# A nanobody along an exposed strand of a Pseudoalteromonas orphan protein

The surface covered on this target, an orphan protein from Pseudoalteromonas, consisted of the edge of a β-strand and the face of a neighbouring helix. The binder was a nanobody of 122 residues. All structures and binding outcomes described here were predicted by computation, and none was measured.

Target sequence: MLENTKLIDLVFGRIVKTVLKLILKFLQQNAEHIYCEFSMSYNYNGSLIQIAHPVQSISVNKSNVIFADKTGLKNTRFATNSDARLFVNWLKTS

Starting nanobody: QVQLVESGGGLVQPGGSLRLSCAASGFTSDNIDMGWYRQAPGKQRELVARFKSGGRTEYADSVKGRFTISGDNAKNTVYLQMNSLKPEDTAVYYCNAIERLSSPRVRSISYWGQGTQVTVSS

Modelled complex:
């Protein structure tokens, strides 16, 4: 029984090490996605625009900005083309 | 800031030709694809032609052999030479640019021009 206990411990240690390696590999492969799932907000004249990173795409048409983030499509309309461009630039750099 | 400046639209008879131009500036990436879409009244916007970084081109089947897209990679400018125009080519033509980013937070940004009217009428 004691000799079998040592063998079981050795096999168990190998299994745990293998599982830990797989978990670490999975975390490494998804680190970019996990890191990018951070939520942020942009204040536009007292109104908050919520952004759930990652943002897959942004479409800019005059003062209208449509973007696809983690929660889906969002359509935001700004008063001016300049306001829309500021928001897009903030998204690019944040 | 990104700007798209379109020119070259107008009224032309069937069989005629037009050349559209779109000059773009203000990108922060060097991975830019540019092209032309069109939208006729009551129809969905459709791809006409795309000029990719690296010089590869793509055309809608309906314009192959009649339209030629070309570009100057150094100037972020694309041209659409439209020959043998047909009434079915009547539409608003939109310049489109796709800026692809290396950032994991924002993957791409699509910019649209104001559009230029092309009318082919006898």
């Amino acid at each position: 029984m004691l000799e079998n206990t040592k063998l079981i411990d050795l096999v168990f240690g190998r299994i745990v090490k293998t599982v830990l390696k797989l978990i670490l590999k999975f975390l490494q492969q998804n680190a970019e996605h996990i890191y990018c799932e951070f939520s942020m907000s942009y204040n536009y004249n007292g109104s908050l625009i919520q952004i759930a990173h990652p943002v897959q795409s942004i479409s800019v048409n005059k003062s209208n900005v449509i973007f696809a983030d983690k929660t889906g499509l969002k359509n935001t309309r700004f008063a001016t083309n300049s306001d829309a461009r500021l928001f897009v630039n903030w998204l690019k750099t944040s | 800031q990104v700007q798209l400046v379109e020119s070259g639209g107008g009224l032309v008879q069937p069989g005629g030709s037009l050349r559209l131009s779109c000059a773009a500036s203000g990108f922060t990436s060097d991975n830019i694809d540019m092209g032309w879409y069109r939208q006729a009244p009551g129809k969905q916007r459709e791809l006409v032609a795309r000029f990719k970084s690296g010089g590869r081109t793509e055309y809608a089947d309906s314009v192959k052999g009649r339209f030629t897209i070309s570009g100057d990679n150094a100037k972020n400018t694309v041209y659409l030479q439209m020959n043998s125009l047909k009434p079915e080519d009547t539409a608003v033509y939109y310049c489109n640019a796709i800026e692809r980013l290396s950032s994991p937070r924002v993957r791409s940004i699509s910019y649209w021009g104001q559009g230029t009217q092309v009318t082919v009428s006898s």

Residues are numbered sequentially along each chain, without an antibody numbering scheme. In the starting model, the nanobody's CDR3 and the framework residue Trp112 ran alongside the target from Val55 to Asn61, making backbone hydrogen bonds to Val55, Ile58 and Val60. On the target helix, Lys92 formed a salt bridge with binder Glu99 and a hydrogen bond with Thr28 of CDR1, while target Arg85 met binder Gln1. Each trial began from the best design so far, called the parent, and was compared with it.

## Binder residues facing the helix

Trial 1, Leu101Val in CDR3, was predicted to impair binding. The parent's leucine only grazed target Lys92. Valine is shorter and branches closer to the backbone, but it could not be placed with confidence, so the contacts did not explain the loss.

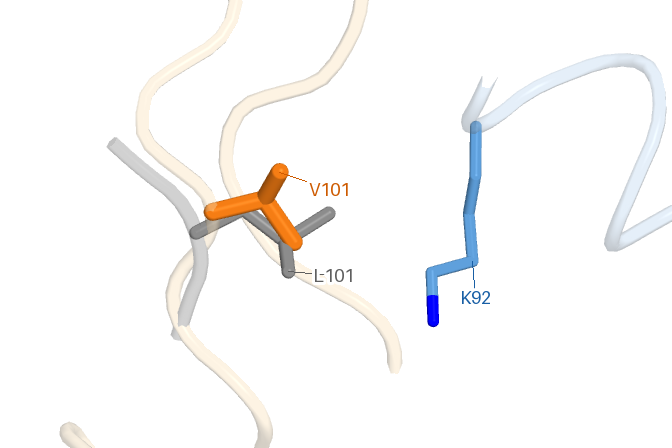
Leu101Val beside target Lys92, with the old side chain in gray, the new one in orange and the target in blue. Only one of the repeated predictions is pictured each time, with dashes for its possible hydrogen bonds; the text counts only contacts that most of the models share.

In trial 2, Ile109Val was predicted to bind better, and it entered the parent. The isoleucine had lain between target Ile58 on the strand and Val88 and Lys92 on the helix. Valine, one carbon smaller, gave up Val88 but kept the other two, and binder Tyr111 gained a hydrogen bond to Lys92. The smaller side chain may have let this part of CDR3 settle more comfortably against the helix.

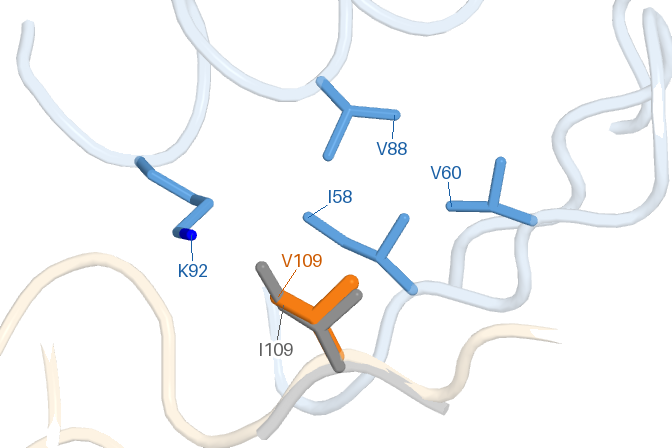
Ile109Val among target Ile58, Val60, Val88 and Lys92.

## CDR3 along the strand edge

Trial 3 introduced Arg105Trp, which was inferior by the score. The arginine had rested against target Cys36, His53 and Ser94 and hydrogen-bonded to the Ser94 backbone. Tryptophan kept the main-chain pairing with Val55, reached Phe38 and added a bond from its backbone to His53, but lost Ser94. Aromatic packing apparently did not make up for the long, polar reach of arginine.

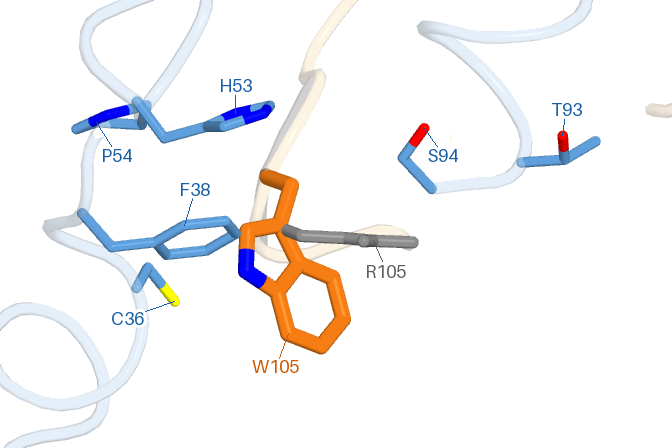
Arg105Trp with target Cys36, Phe38, His53 and Ser94.

The predicted effect of Ser108Asp, in trial 4, was negative. Binder Ser108 paired through its main chain with target Gln56 and Ile58, and its hydroxyl made a further bond to the Gln56 backbone. Aspartate preserved the pairing but lost the side-chain bond, plausibly because a carboxylate cannot donate a hydrogen to a backbone carbonyl.

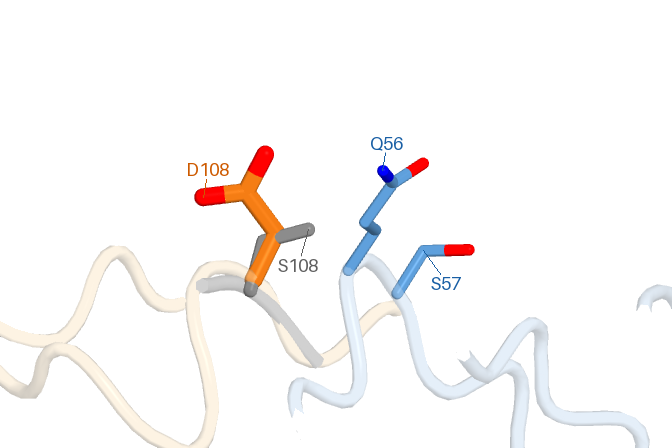
Ser108Asp next to target Gln56 and Ser57.

Ser108Gly, in trial 5, was predicted to be severely damaging. Both bonds to target Gln56 disappeared, leaving only the pairing with Ile58. Besides lacking a hydroxyl, glycine is very flexible and probably held the extended strand conformation poorly.

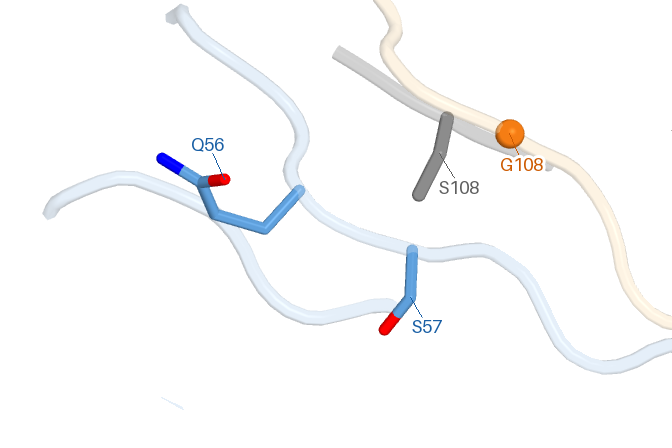
Ser108Gly opposite target Gln56 and Ser57.

With Ser108Asn in trial 6, the nanobody was predicted to bind worse. The amide still bonded to the backbone of target Gln56, and the side chain touched Ser57, but the main-chain pairing with Gln56 was lost. A hydrogen-bond donor alone therefore seemed insufficient.

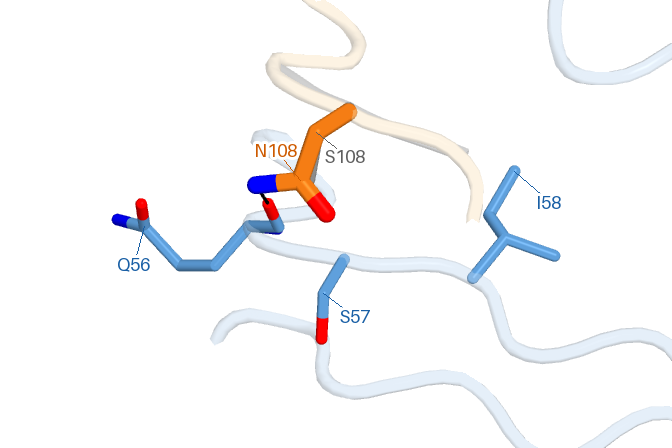
Ser108Asn with target Gln56, Ser57 and Ile58.

Trial 7, Ser108Thr, was predicted to be advantageous and was carried forward with Val109. Threonine retained both main-chain pairings and the hydroxyl bond to the target's Gln56 backbone, while neighbouring binder Arg107 gained a hydrogen bond to Gln56. Its β-branched side chain favors extended conformations, so it may have steadied the strand while supplying the same chemistry as serine.

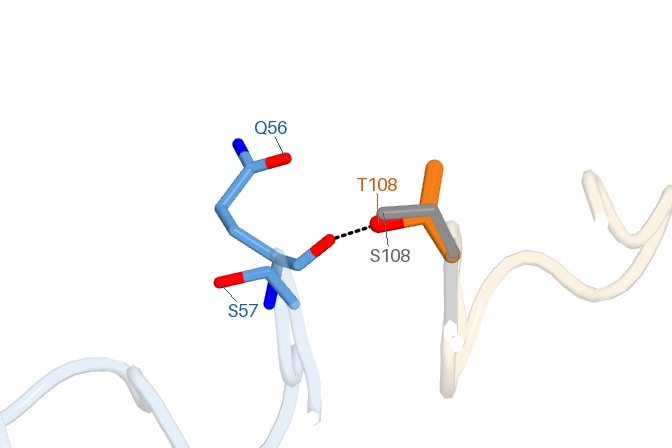
Ser108Thr alongside target Gln56 and Ser57.

In trial 8, Thr108Ala was far inferior by the score. Like glycine, alanine kept the pairing with target Ile58 and lost both bonds to Gln56. A new contact between binder Ser110 and target Ser59 did not compensate. Since alanine is less flexible than glycine, this suggested that the hydroxyl itself mattered.

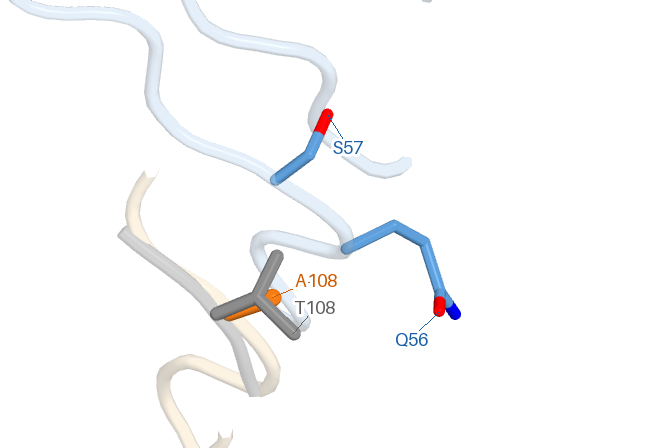
Thr108Ala near target Gln56 and Ser57.

## Between the strand and the helix

Trial 9 combined Val106Gly with Val109Ile and was predicted to bind much worse. Binder Val106 had packed against target Val55 and Ile58, whereas glycine only brushed Gln56. Binder Arg105 lost its contacts with Phe38, His53 and Val55, and the side chain of binder Arg107 found the backbones of Val55, Leu91 and Lys92, suggesting a rearranged loop. Position 109 still touched Ile58 and Lys92. This trial alone could not divide the loss between the two replacements.

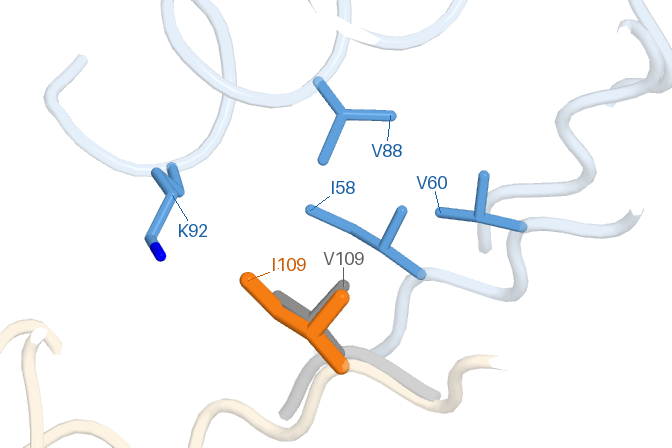
Val109Ile, one of the two replacements, with target Ile58, Val60, Val88 and Lys92.

Trial 10 made Val109Ile alone, and the predicted effect was strongly negative. Isoleucine regained target Val88, and binder Ser110 touched Ser59, but the hydrogen bond from binder Tyr111 to Lys92 was lost. This mirrored trial 2 and supported the idea that the extra carbon disturbed the fit nearby. It also left the separate cost of Val106Gly unknown.

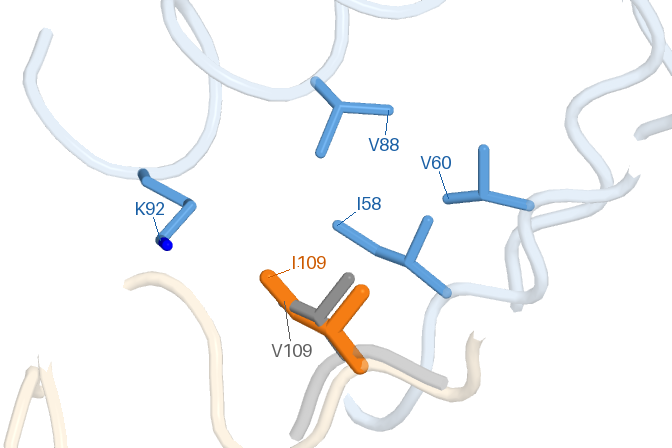
Val109Ile amid target Ile58, Val60, Val88 and Lys92.

Val106Ile and Tyr111Arg, together in trial 11, were predicted to impair binding greatly. In the parent, Val106 lay against target Val55 and Ile58, and Tyr111 lay on Val60 while bonding to Lys92. Neither new residue had a reliable modelled position. Replacing an aromatic ring with a positive charge near a lysine could be unfavorable, as could added bulk at 106, but neither effect was isolated.

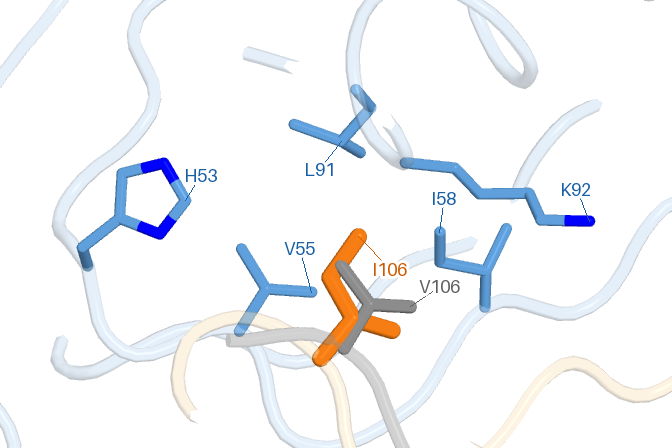
Val106Ile with target His53, Val55, Ile58, Leu91 and Lys92.

## Around target Val55 and Gln56

In trial 12, Arg105Ile was predicted to be highly damaging. Isoleucine kept the contacts that arginine made in this parent, packing against target Phe38 and His53 and pairing with Val55. Elsewhere, binder Arg107 lost its packing against Gln56 and Ser110 gained Ser59. These small shifts hardly explained so large a loss, although both hydrophobic replacements at 105 had now fared worse than arginine.

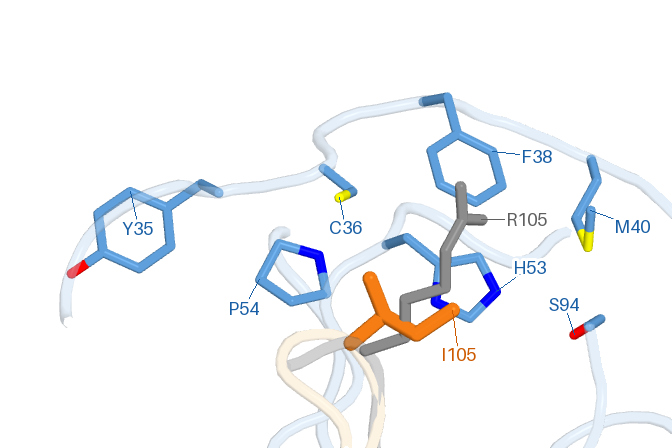
Arg105Ile with target Cys36, Phe38, His53 and Ser94 among its neighbours.

Thr108Tyr made the design of trial 13 far inferior by the score. Tyrosine maintained the main-chain pairing with target Gln56 and Ile58 and leaned on Ser57, and binder Arg105 and Ser110 gained contacts with His53 and Ser59, respectively. The side-chain bond to the Gln56 backbone was gone, however. Tyrosine's hydroxyl presumably sat too far out to serve as threonine's had.

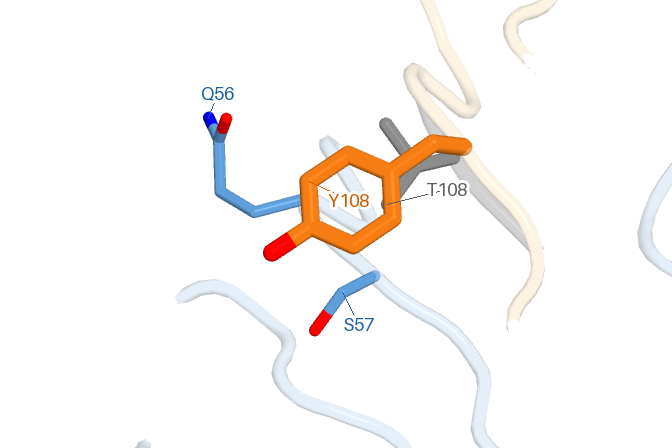
Thr108Tyr beside target Gln56 and Ser57.

Trial 14, Arg107Pro, was predicted to bind much worse. Proline still touched target Gln56 but lost arginine's hydrogen bond to it and the backbone bond to Val55. Binder Thr108 also lost its main-chain pairing with Gln56. Proline has no amide hydrogen and restricts the backbone, which probably frayed this end of the paired strand.

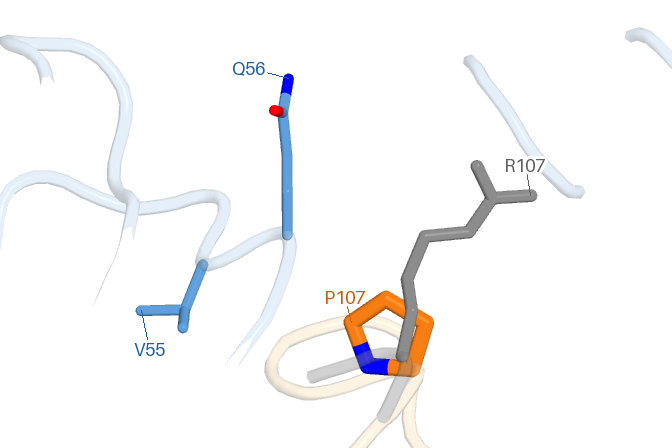
Arg107Pro against target Val55 and Gln56.

Trial 15 paired Val106Pro with Arg107Leu and was predicted to improve binding, so both entered the parent. Proline made only glancing contact with target Val55, while leucine packed broadly against Val55, Gln56, Ser57, Ile58 and Lys92, and binder Ser110 picked up Ser59. Hydrogen bonds were lost from binder Thr28 to Lys92, from the Arg105 backbone to Val55, and from the Thr108 hydroxyl to Gln56. Leucine seemed to take over the hydrophobic role of position 106, perhaps with proline shaping the loop, and that burial may have outweighed the lost bonds. Neither replacement was tried alone, so the gain belonged to the pair.

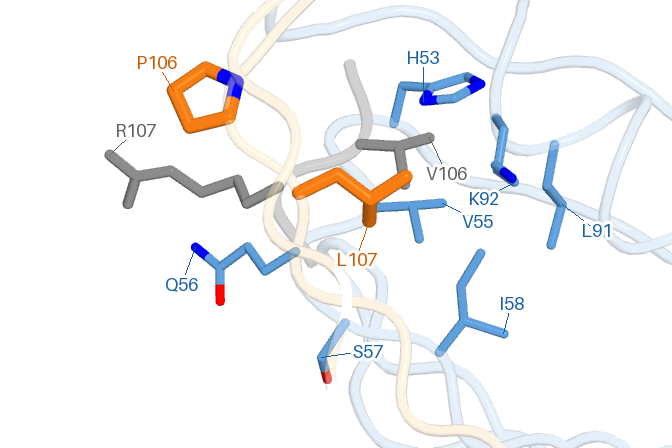
Val106Pro and Arg107Leu with target Val55, Gln56, Ser57, Ile58 and Lys92.

## CDR1 and the middle of CDR3

In trial 16, Ile32Val in CDR1 and Ser103Tyr in CDR3 were predicted to be tolerated, with about no change, and the parent was retained. Neither position made a persistent contact with the target before or after, which probably accounted for the indifference.

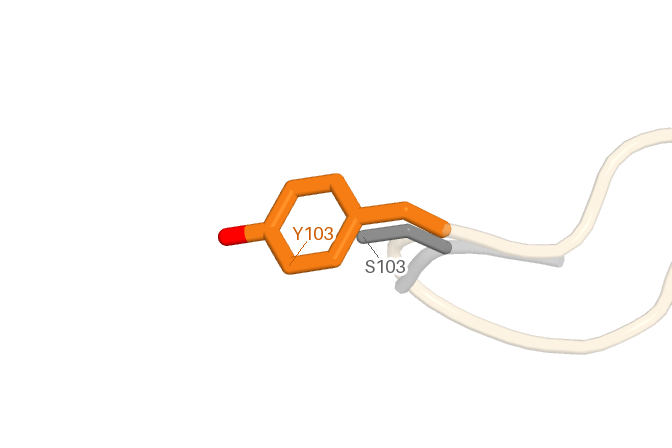
Ser103Tyr, with no target residue near enough to be drawn.

## The interface as a whole

The best design came from trial 15 and carried Val106Pro, Arg107Leu, Ser108Thr and Ile109Val. It was predicted to bind far better than the starting nanobody, although confidence in its modelled interface was only moderate.

Final nanobody: QVQLVESGGGLVQPGGSLRLSCAASGFTSDNIDMGWYRQAPGKQRELVARFKSGGRTEYADSVKGRFTISGDNAKNTVYLQMNSLKPEDTAVYYCNAIERLSSPRPLTVSYWGQGTQVTVSS

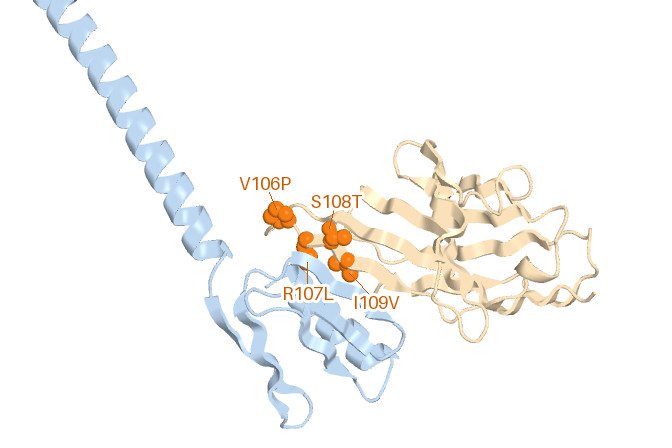
The final complex, with the target in pale blue, the binder in pale orange and the side chains that differ from the start as orange spheres.

The predictions favored a binder that paired its backbone with the target's exposed strand, using Thr108, Ser110 and Trp112 against target Gln56, Ile58 and Val60. Between strand and helix they favored well-fitted aliphatic side chains: leucine at 107, accompanied by proline at 106, and valine over isoleucine at 109. Both Leu107 and Val109 met target Ile58 and Lys92, and that lysine was further held by binder Glu99, Leu101 and Tyr111.

At 108 the preference was for a small, strand-forming residue with a hydroxyl, ideally threonine, though its side-chain bond was absent from the final model. At 105 it was for arginine, which reached the backbone of target Ser94. The predictions disfavored tryptophan or isoleucine at 105, proline at 107, valine at 101, the combination of isoleucine at 106 with arginine at 111, and every residue tried at 108 that lacked a hydroxyl close to the backbone.